# Side-chain replacements in a minibinder against an ABM domain-containing protein

The target was an ABM domain-containing protein.

Target sequence: MYIVIRSYDLIPGTREEFIQRVQERLVPLLNHVPGFRAFTLMEAGDNNVTFISTFNKFADAKASARLTQEWHTEHLNVFIQEYTRIAAGEVRVQQAWGVV

Starting binder sequence: SEEEEEEEEAEEEVAEAFEEAGELDPDGEEIVKLAVGILRVFKRRAKRASPEGRARLARQLRADLRDVFVVYKIDDPDLFDRALSVLERRLRRR

Folding the sequences together gives this model.
Amino acid sequence: MYIVIRSYDLIPGTREEFIQRVQERLVPLLNHVPGFRAFTLMEAGDNNVTFISTFNKFADAKASARLTQEWHTEHLNVFIQEYTRIAAGEVRVQQAWGVV
Amino acid sequence: SEEEEEEEEAEEEVAEAFEEAGELDPDGEEIVKLAVGILRVFKRRAKRASPEGRARLARQLRADLRDVFVVYKIDDPDLFDRALSVLERRLRRR
């Protein structure tokens, strides 16, 4: 299992439009990515958001980049004032509670 | 078309940087294509950008290229700088 974490500072006043575009356009695109498992967007500050994308394997995360990078650059990057962090790696420990 | 030729030239320059670094394996070939896709979007935007907008575009281009390197787990700062230099030169050409 492989996770990619991306955090962004957004241009002030654009947070709701950014979230709406992610929900309406990016999420459906990701559902077509083979091996895509989960996507979470969280608010992490006044104009900061964090994406967490989960994939079955490293190869699936690379396939996601091939399918979505140009779209991300075209349609989401316009809201981003600054990238604050990106991290990617294998999951070594995972625990979940509740129905799956 | 003229745009396709410019993209092929950019692709060849980035690929040469990867080849010289010993990173032009299948993953490197994918990154080269992603870098060209990033450049394509930013060239289109640069045509309409103000001076302040151009500074933002340069930061965003660097960040998108960094994102690709991190996702593919390429930890080669010299290769990143060379690839970035190719994209930045090509972005300035109008």

All structures and binding effects were computed rather than measured, and may be mistaken.

## 1. Tyr72 to Phe and Lys73 to Phe

With Tyr72 to Phe and Lys73 to Phe in the starting binder, the first template, recognition of the target was predicted to deteriorate sharply. Tyr72 had rested against target Lys62, and Lys73 against target Tyr2 and Phe58. The variant could not be placed reliably on the target, leaving the cause unresolved.

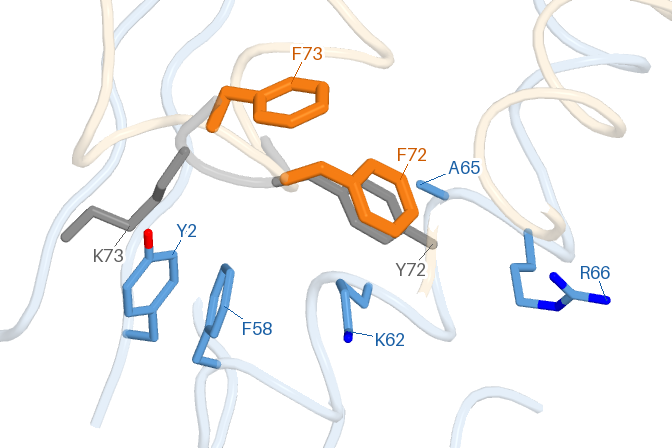
Tyr72 to Phe and Lys73 to Phe, with old side chains gray, new ones orange, and target residues including Tyr2, Phe58 and Lys62 blue. These views use one predicted model apiece and draw its polar contacts as dashes; the text goes by what most predictions agree on, which may be fewer bonds.

## 2. Val71 to Ile

Under Val71 to Ile, the modelled interaction was disfavoured. Isoleucine kept the backbone hydrogen bond to target Tyr2 and the contact with target Val4, and also reached target Ala65. The added bulk may have crowded this site.

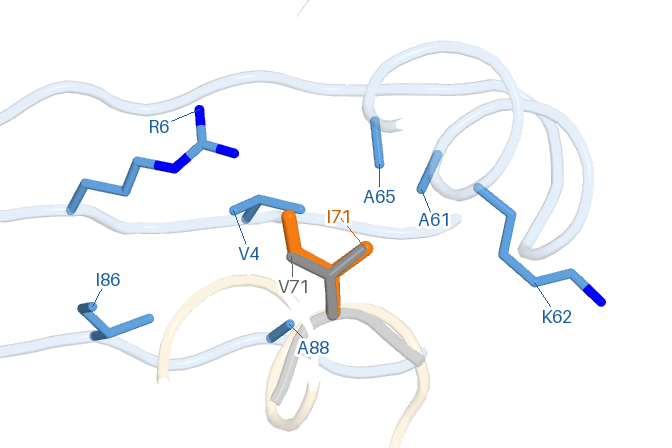
Val71 to Ile among target Val4, Ala61 and Ala65.

## 3. Arg56 to Lys

Next to the template, the Arg56 to Lys variant was predicted to bind about equally well, and it was not adopted. Arginine had only grazed target Ile11, Ile80 and Gln81, and lysine brushed just the first, so little was apparently at stake.

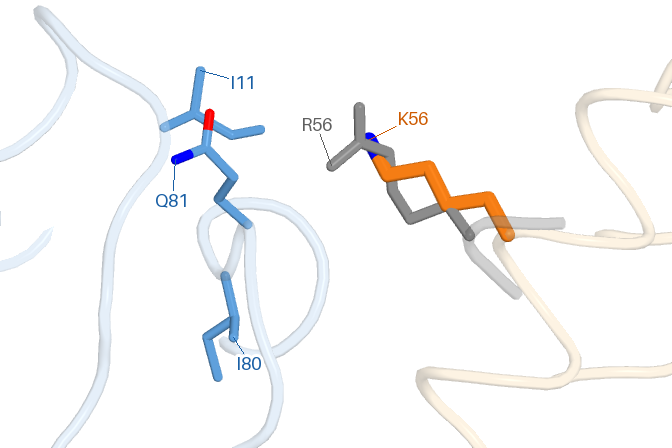
Arg56 to Lys near target Ile11, Ile80 and Gln81.

## 4. Tyr72 to Met

Tyr72 to Met seemed to hurt predicted binding. Both side chains lay against target Lys62, so the contacts offered no clear explanation. A rigid ring may have supported the lysine's hydrocarbon stem better than flexible methionine did.

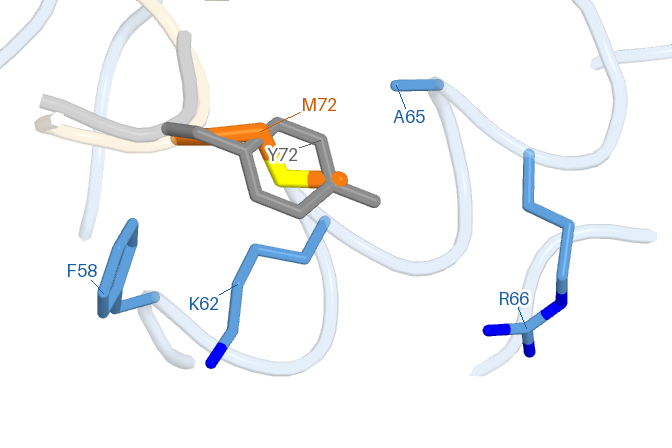
Tyr72 to Met beside target Phe58 and Lys62.

## 5. Asp27 to Gln and Asp67 to Glu

When Asp27 to Gln and Asp67 to Glu were made, computed recognition deteriorated greatly. At binder position 27, a salt bridge to target Lys62 became a hydrogen bond. Glu67 kept the salt bridge to target Arg6 and added a hydrogen bond to target Tyr8. Either the lost charge or the longer acid could have been responsible.

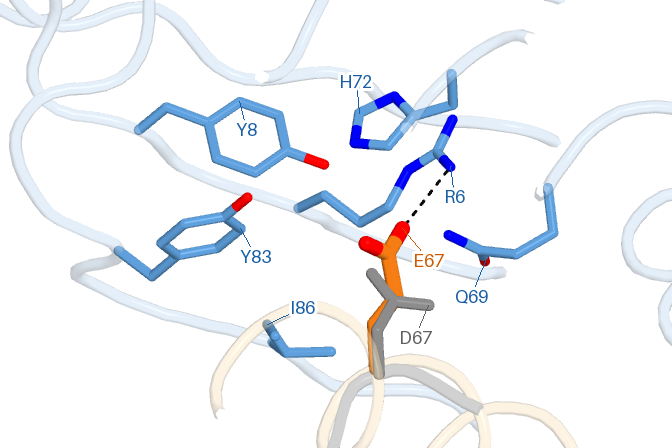
Asp67 to Glu with target Arg6, Tyr8 and Ile86.

## 6. Val41 to Ala and Lys73 to Phe

Under Val41 to Ala and Lys73 to Phe, interaction was predicted to be strongly disfavoured, and no dependable complex emerged. Val41 had sat against target Glu70, Thr73 and Glu74, a surface alanine would cover less fully. Both variants containing Phe73 lacked a reliable placement, which cast suspicion on it without isolating it.

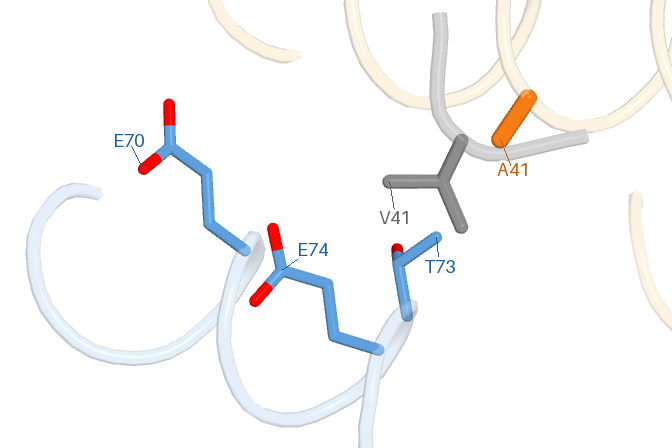
Val41 to Ala facing target Glu70, Thr73 and Glu74.

## 7. Ile38 to Gln and Asp67 to Lys

Compared with the template, the variant carrying Ile38 to Gln and Asp67 to Lys was expected to bind worse. Gln38 gained a hydrogen bond to target Thr73, and Lys67 one to target Gln69. However, lysine put a positive charge beside target Arg6, and binder Asp64 lost its hydrogen bond to target Asn77. These costs plausibly outweighed the gains.

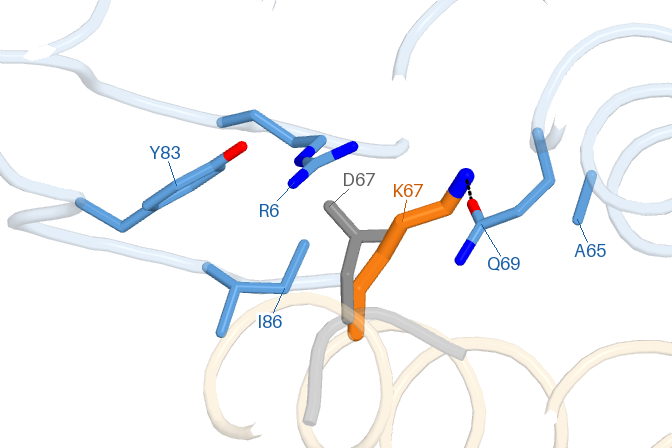
Asp67 to Lys beside target Arg6, Gln69 and Ile86.

## 8. Ala63 to Gly

Ala63 to Gly appeared to help modelled binding, and this variant became the template. Alanine, in the binder's third helix, had pressed against target Tyr83, whereas glycine only skimmed target Tyr83 and Ile86. Binder Arg66 now reached target Ile86. Although glycine usually destabilises helices, removing the methyl group may have let this one settle against the target's strand.

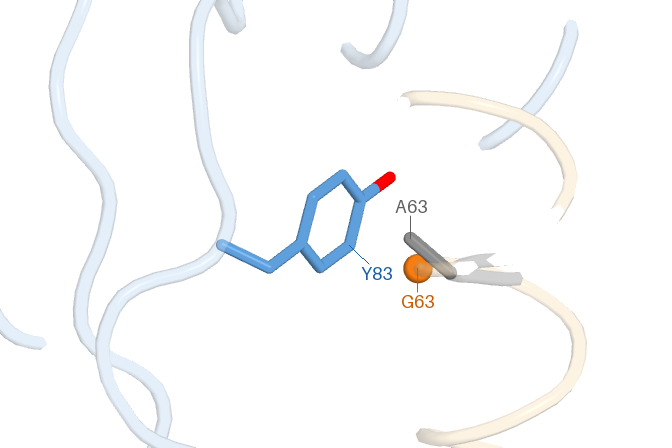
Ala63 to Gly opposite target Tyr83.

## 9. Glu30 to Tyr and Asp67 to Ile

With Glu30 to Tyr and Asp67 to Ile, recognition was predicted to deteriorate. The new side chains still touched target Arg66 and Arg6, respectively, but both salt bridges disappeared. Packing alone may have suited these basic partners less well, though the two effects could not be separated.

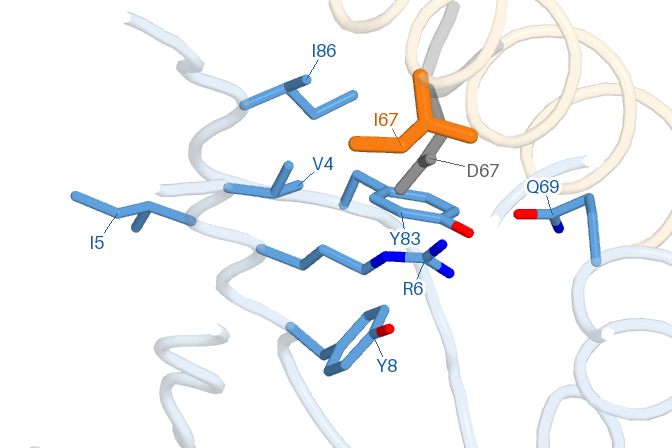
Asp67 to Ile with target Arg6, Tyr83 and Ile86.

## 10. Phe42 to Leu and Arg66 to Lys

Under the binder replacements Phe42 to Leu and Arg66 to Lys, the computed interaction was favoured, and both entered the template. Leu42 still met target Thr73, and Lys66 still met target Ile86, while binder Arg45 gained a hydrogen bond to the backbone of target Glu74. Smaller side chains may have eased the fit, but neither could be credited alone.

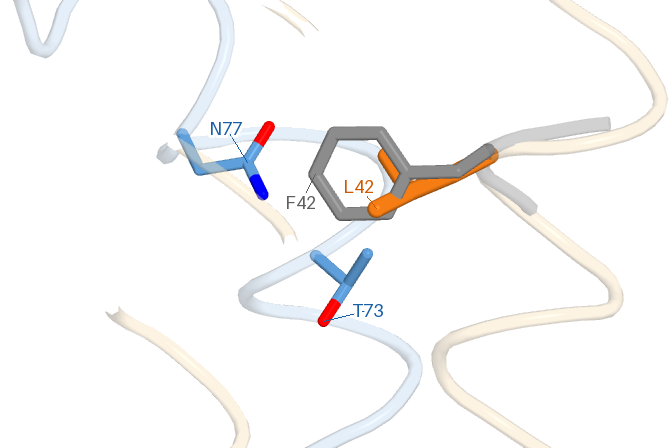
Phe42 to Leu near target Thr73 and Asn77.

## 11. Arg45 to His and Val71 to Thr

Next to that template, the variant with Arg45 to His and Val71 to Thr was predicted to bind better, and both were carried forward. His45 leaned on target Glu74, giving up arginine's hydrogen bonds to that helix. Thr71 kept its backbone bond to target Tyr2 and its contact with target Ala61, but left target Val4. Binder Arg56 and Arg59 gained contacts around target Asn77, Gln81 and Glu82, so the benefit may have been indirect.

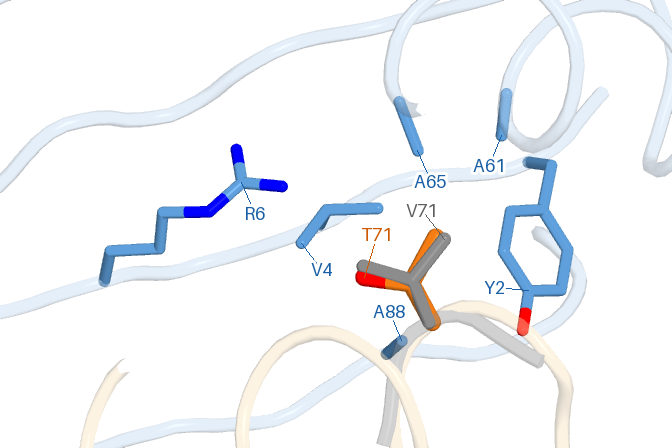
Val71 to Thr among target Tyr2, Val4 and Ala61.

## 12. Ile38 to Trp

Ile38 to Trp seemed to hurt predicted binding severely. Isoleucine had rested on target Gln69, whereas tryptophan made only glancing contact with target Gln69 and Thr73. Binder Leu34, His45 and Gln60 also lost contacts, suggesting that the large ring disturbed the seating of the helices.

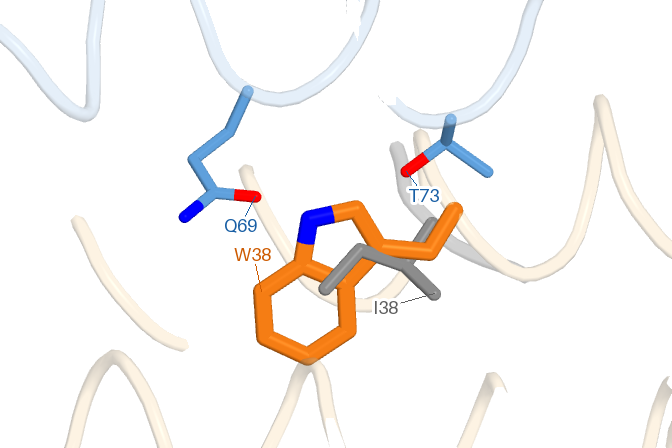
Ile38 to Trp facing target Gln69 and Thr73.

## 13. Gln60 to Glu and Asp64 to Met

Once Gln60 to Glu and Asp64 to Met were made, modelled recognition deteriorated. Glu60 hydrogen-bonded to target Asn77 but lacked glutamine's bonds to the target backbone at Asn77 and Ile80. Met64 merely touched target Thr73, Asn77 and Tyr83, whose polar groups had hydrogen-bonded to aspartate and were probably less well served by methionine.

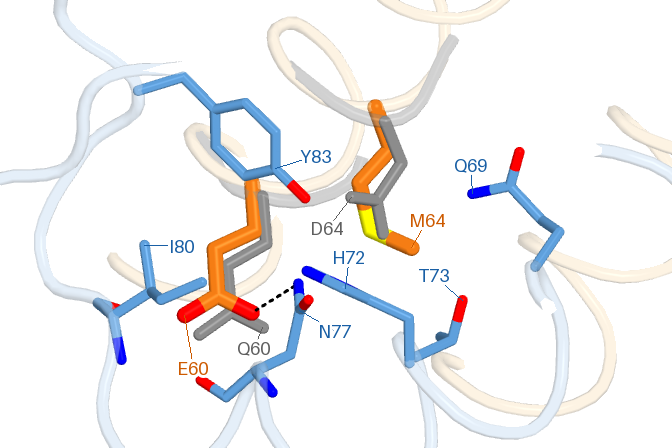
Gln60 to Glu and Asp64 to Met with target Thr73, Asn77, Ile80 and Tyr83.

## 14. Glu7 to Thr and Ile31 to Val

Under Glu7 to Thr and Ile31 to Val, the predicted interaction was essentially unaffected, and the template was retained. Neither binder position made lasting contact with the target before or after replacement.

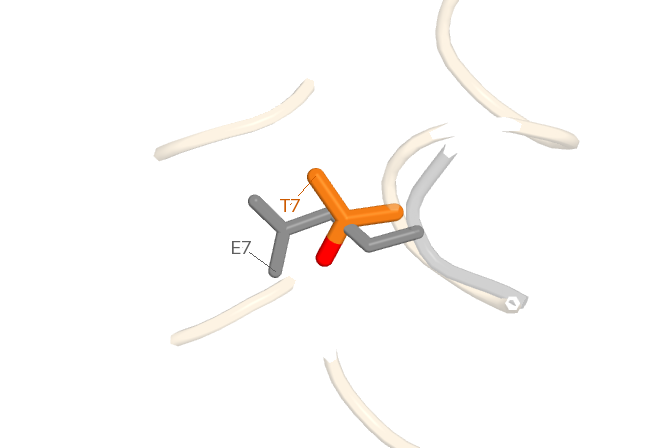
Glu7 to Thr, with no target residue near enough to draw.

## 15. Ile38 to Phe and Asp64 to Met

Relative to the template, the variant combining Ile38 to Phe and Asp64 to Met was computed to bind worse. Phe38 stayed against target Gln69, but Met64 again forfeited aspartate's hydrogen bonds, and binder Leu34, Val41 and His45 lost contacts. The repetition implicated Met64, although the ring may also have contributed.

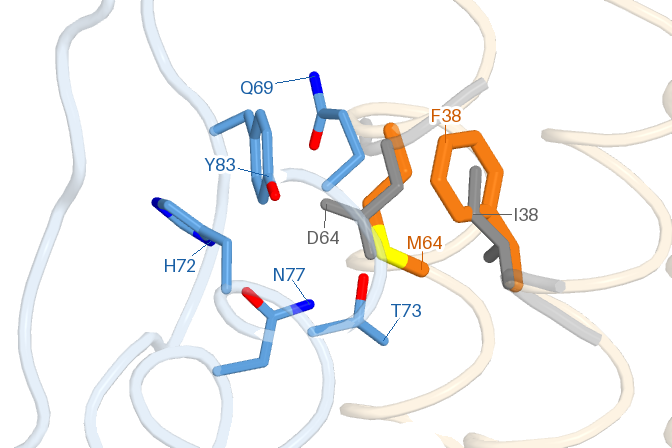
Ile38 to Phe and Asp64 to Met near target Gln69, Thr73, Asn77 and Tyr83.

## 16. Gln60 to Leu

Gln60 to Leu seemed to matter little for predicted binding and was not kept. Leucine exchanged hydrogen bonds to the backbone of target Asn77 and Ile80 for packing against the same residues. Those bonds therefore appeared replaceable, pointing to Met64 or the new charge of Glu60 as the liability in variant 13.

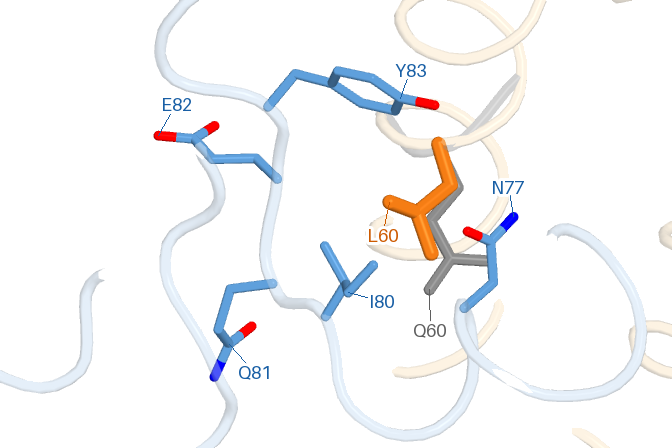
Gln60 to Leu beside target Asn77 and Ile80.

## 17. Asp27 to Leu

With Asp27 to Leu, recognition was expected to deteriorate. Leucine preserved contact with target Lys62 but could not form the salt bridge. This single replacement suggested that the negative charge mattered, consistent with variant 5.

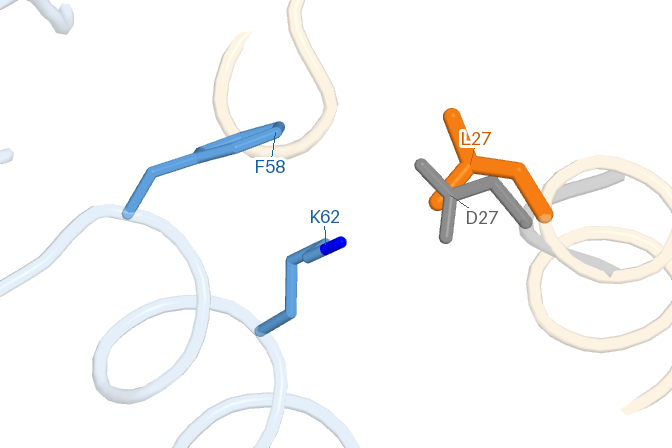
Asp27 to Leu near target Phe58 and Lys62.

## 18. Glu30 to Asp and Asp67 to Ser

Under Glu30 to Asp and Asp67 to Ser, the modelled interaction was largely unaffected, and the template stood. Asp30 maintained the salt bridge to target Arg66. Ser67 still touched target Tyr83 and Ile86, but lost the hydrogen bond to the former and the salt bridge to target Arg6. That bridge thus seemed dispensable, unless Asp30 compensated.

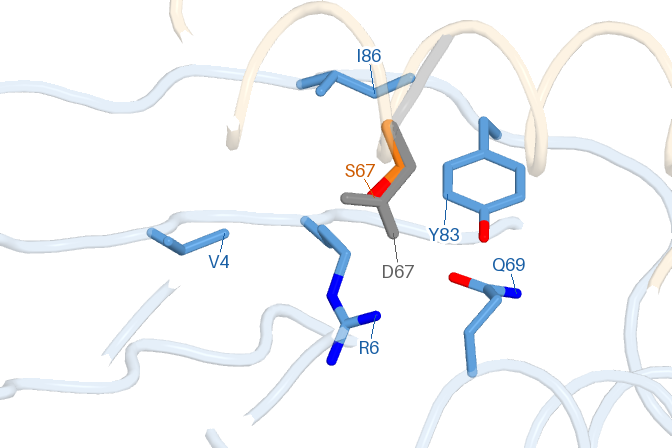
Asp67 to Ser with target Arg6, Tyr83 and Ile86.

## The final design and the target's preferences

The best design was variant 11, which carried Phe42 to Leu, Arg45 to His, Ala63 to Gly, Arg66 to Lys and Val71 to Thr. It was predicted to bind far better than the starting design, through a confidently modelled interface.

Final binder sequence: SEEEEEEEEAEEEVAEAFEEAGELDPDGEEIVKLAVGILRVLKRHAKRASPEGRARLARQLRGDLKDVFVTYKIDDPDLFDRALSVLERRLRRR

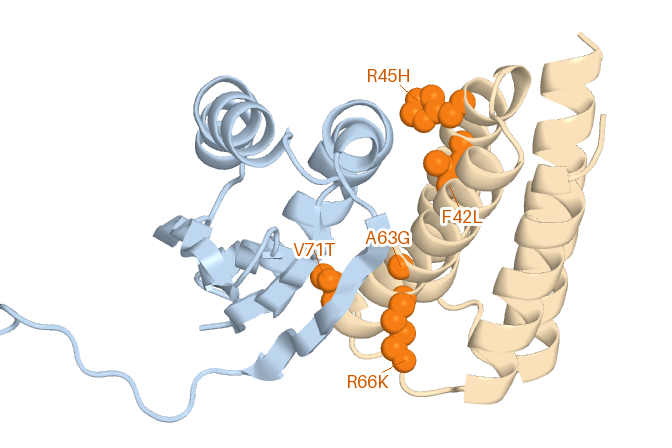
The final complex, with the target pale blue, the binder pale orange, and side chains differing from the start as orange spheres.

On the binder's second helix, the predictions favoured acids at positions 27 and probably 30, facing target Lys62 and Arg66. Aliphatic side chains at binder positions 34, 38, 41 and 42 covered the target helix around Gln69 and Thr73. Binder Arg40 and Arg44 paired with target Glu70 and Glu74 but were never varied.

On the third helix, the predictions favoured glycine at 63, tyrosine over methionine at 72, a compact residue at 71 and, probably, aspartate at 64 to hydrogen-bond with target Thr73, Asn77 and Tyr83. Binder position 60 tolerated leucine, and 67 apparently serine. The binder's Leu42 with Lys66, and His45 with Thr71, were supported only as pairs.

The clearest things to avoid in the binder were tryptophan at 38, isoleucine at 71, methionine at 72 and loss of the charge at 27. Paired replacements also argued, less directly, against methionine at 64, larger side chains at 67 and phenylalanine at 73.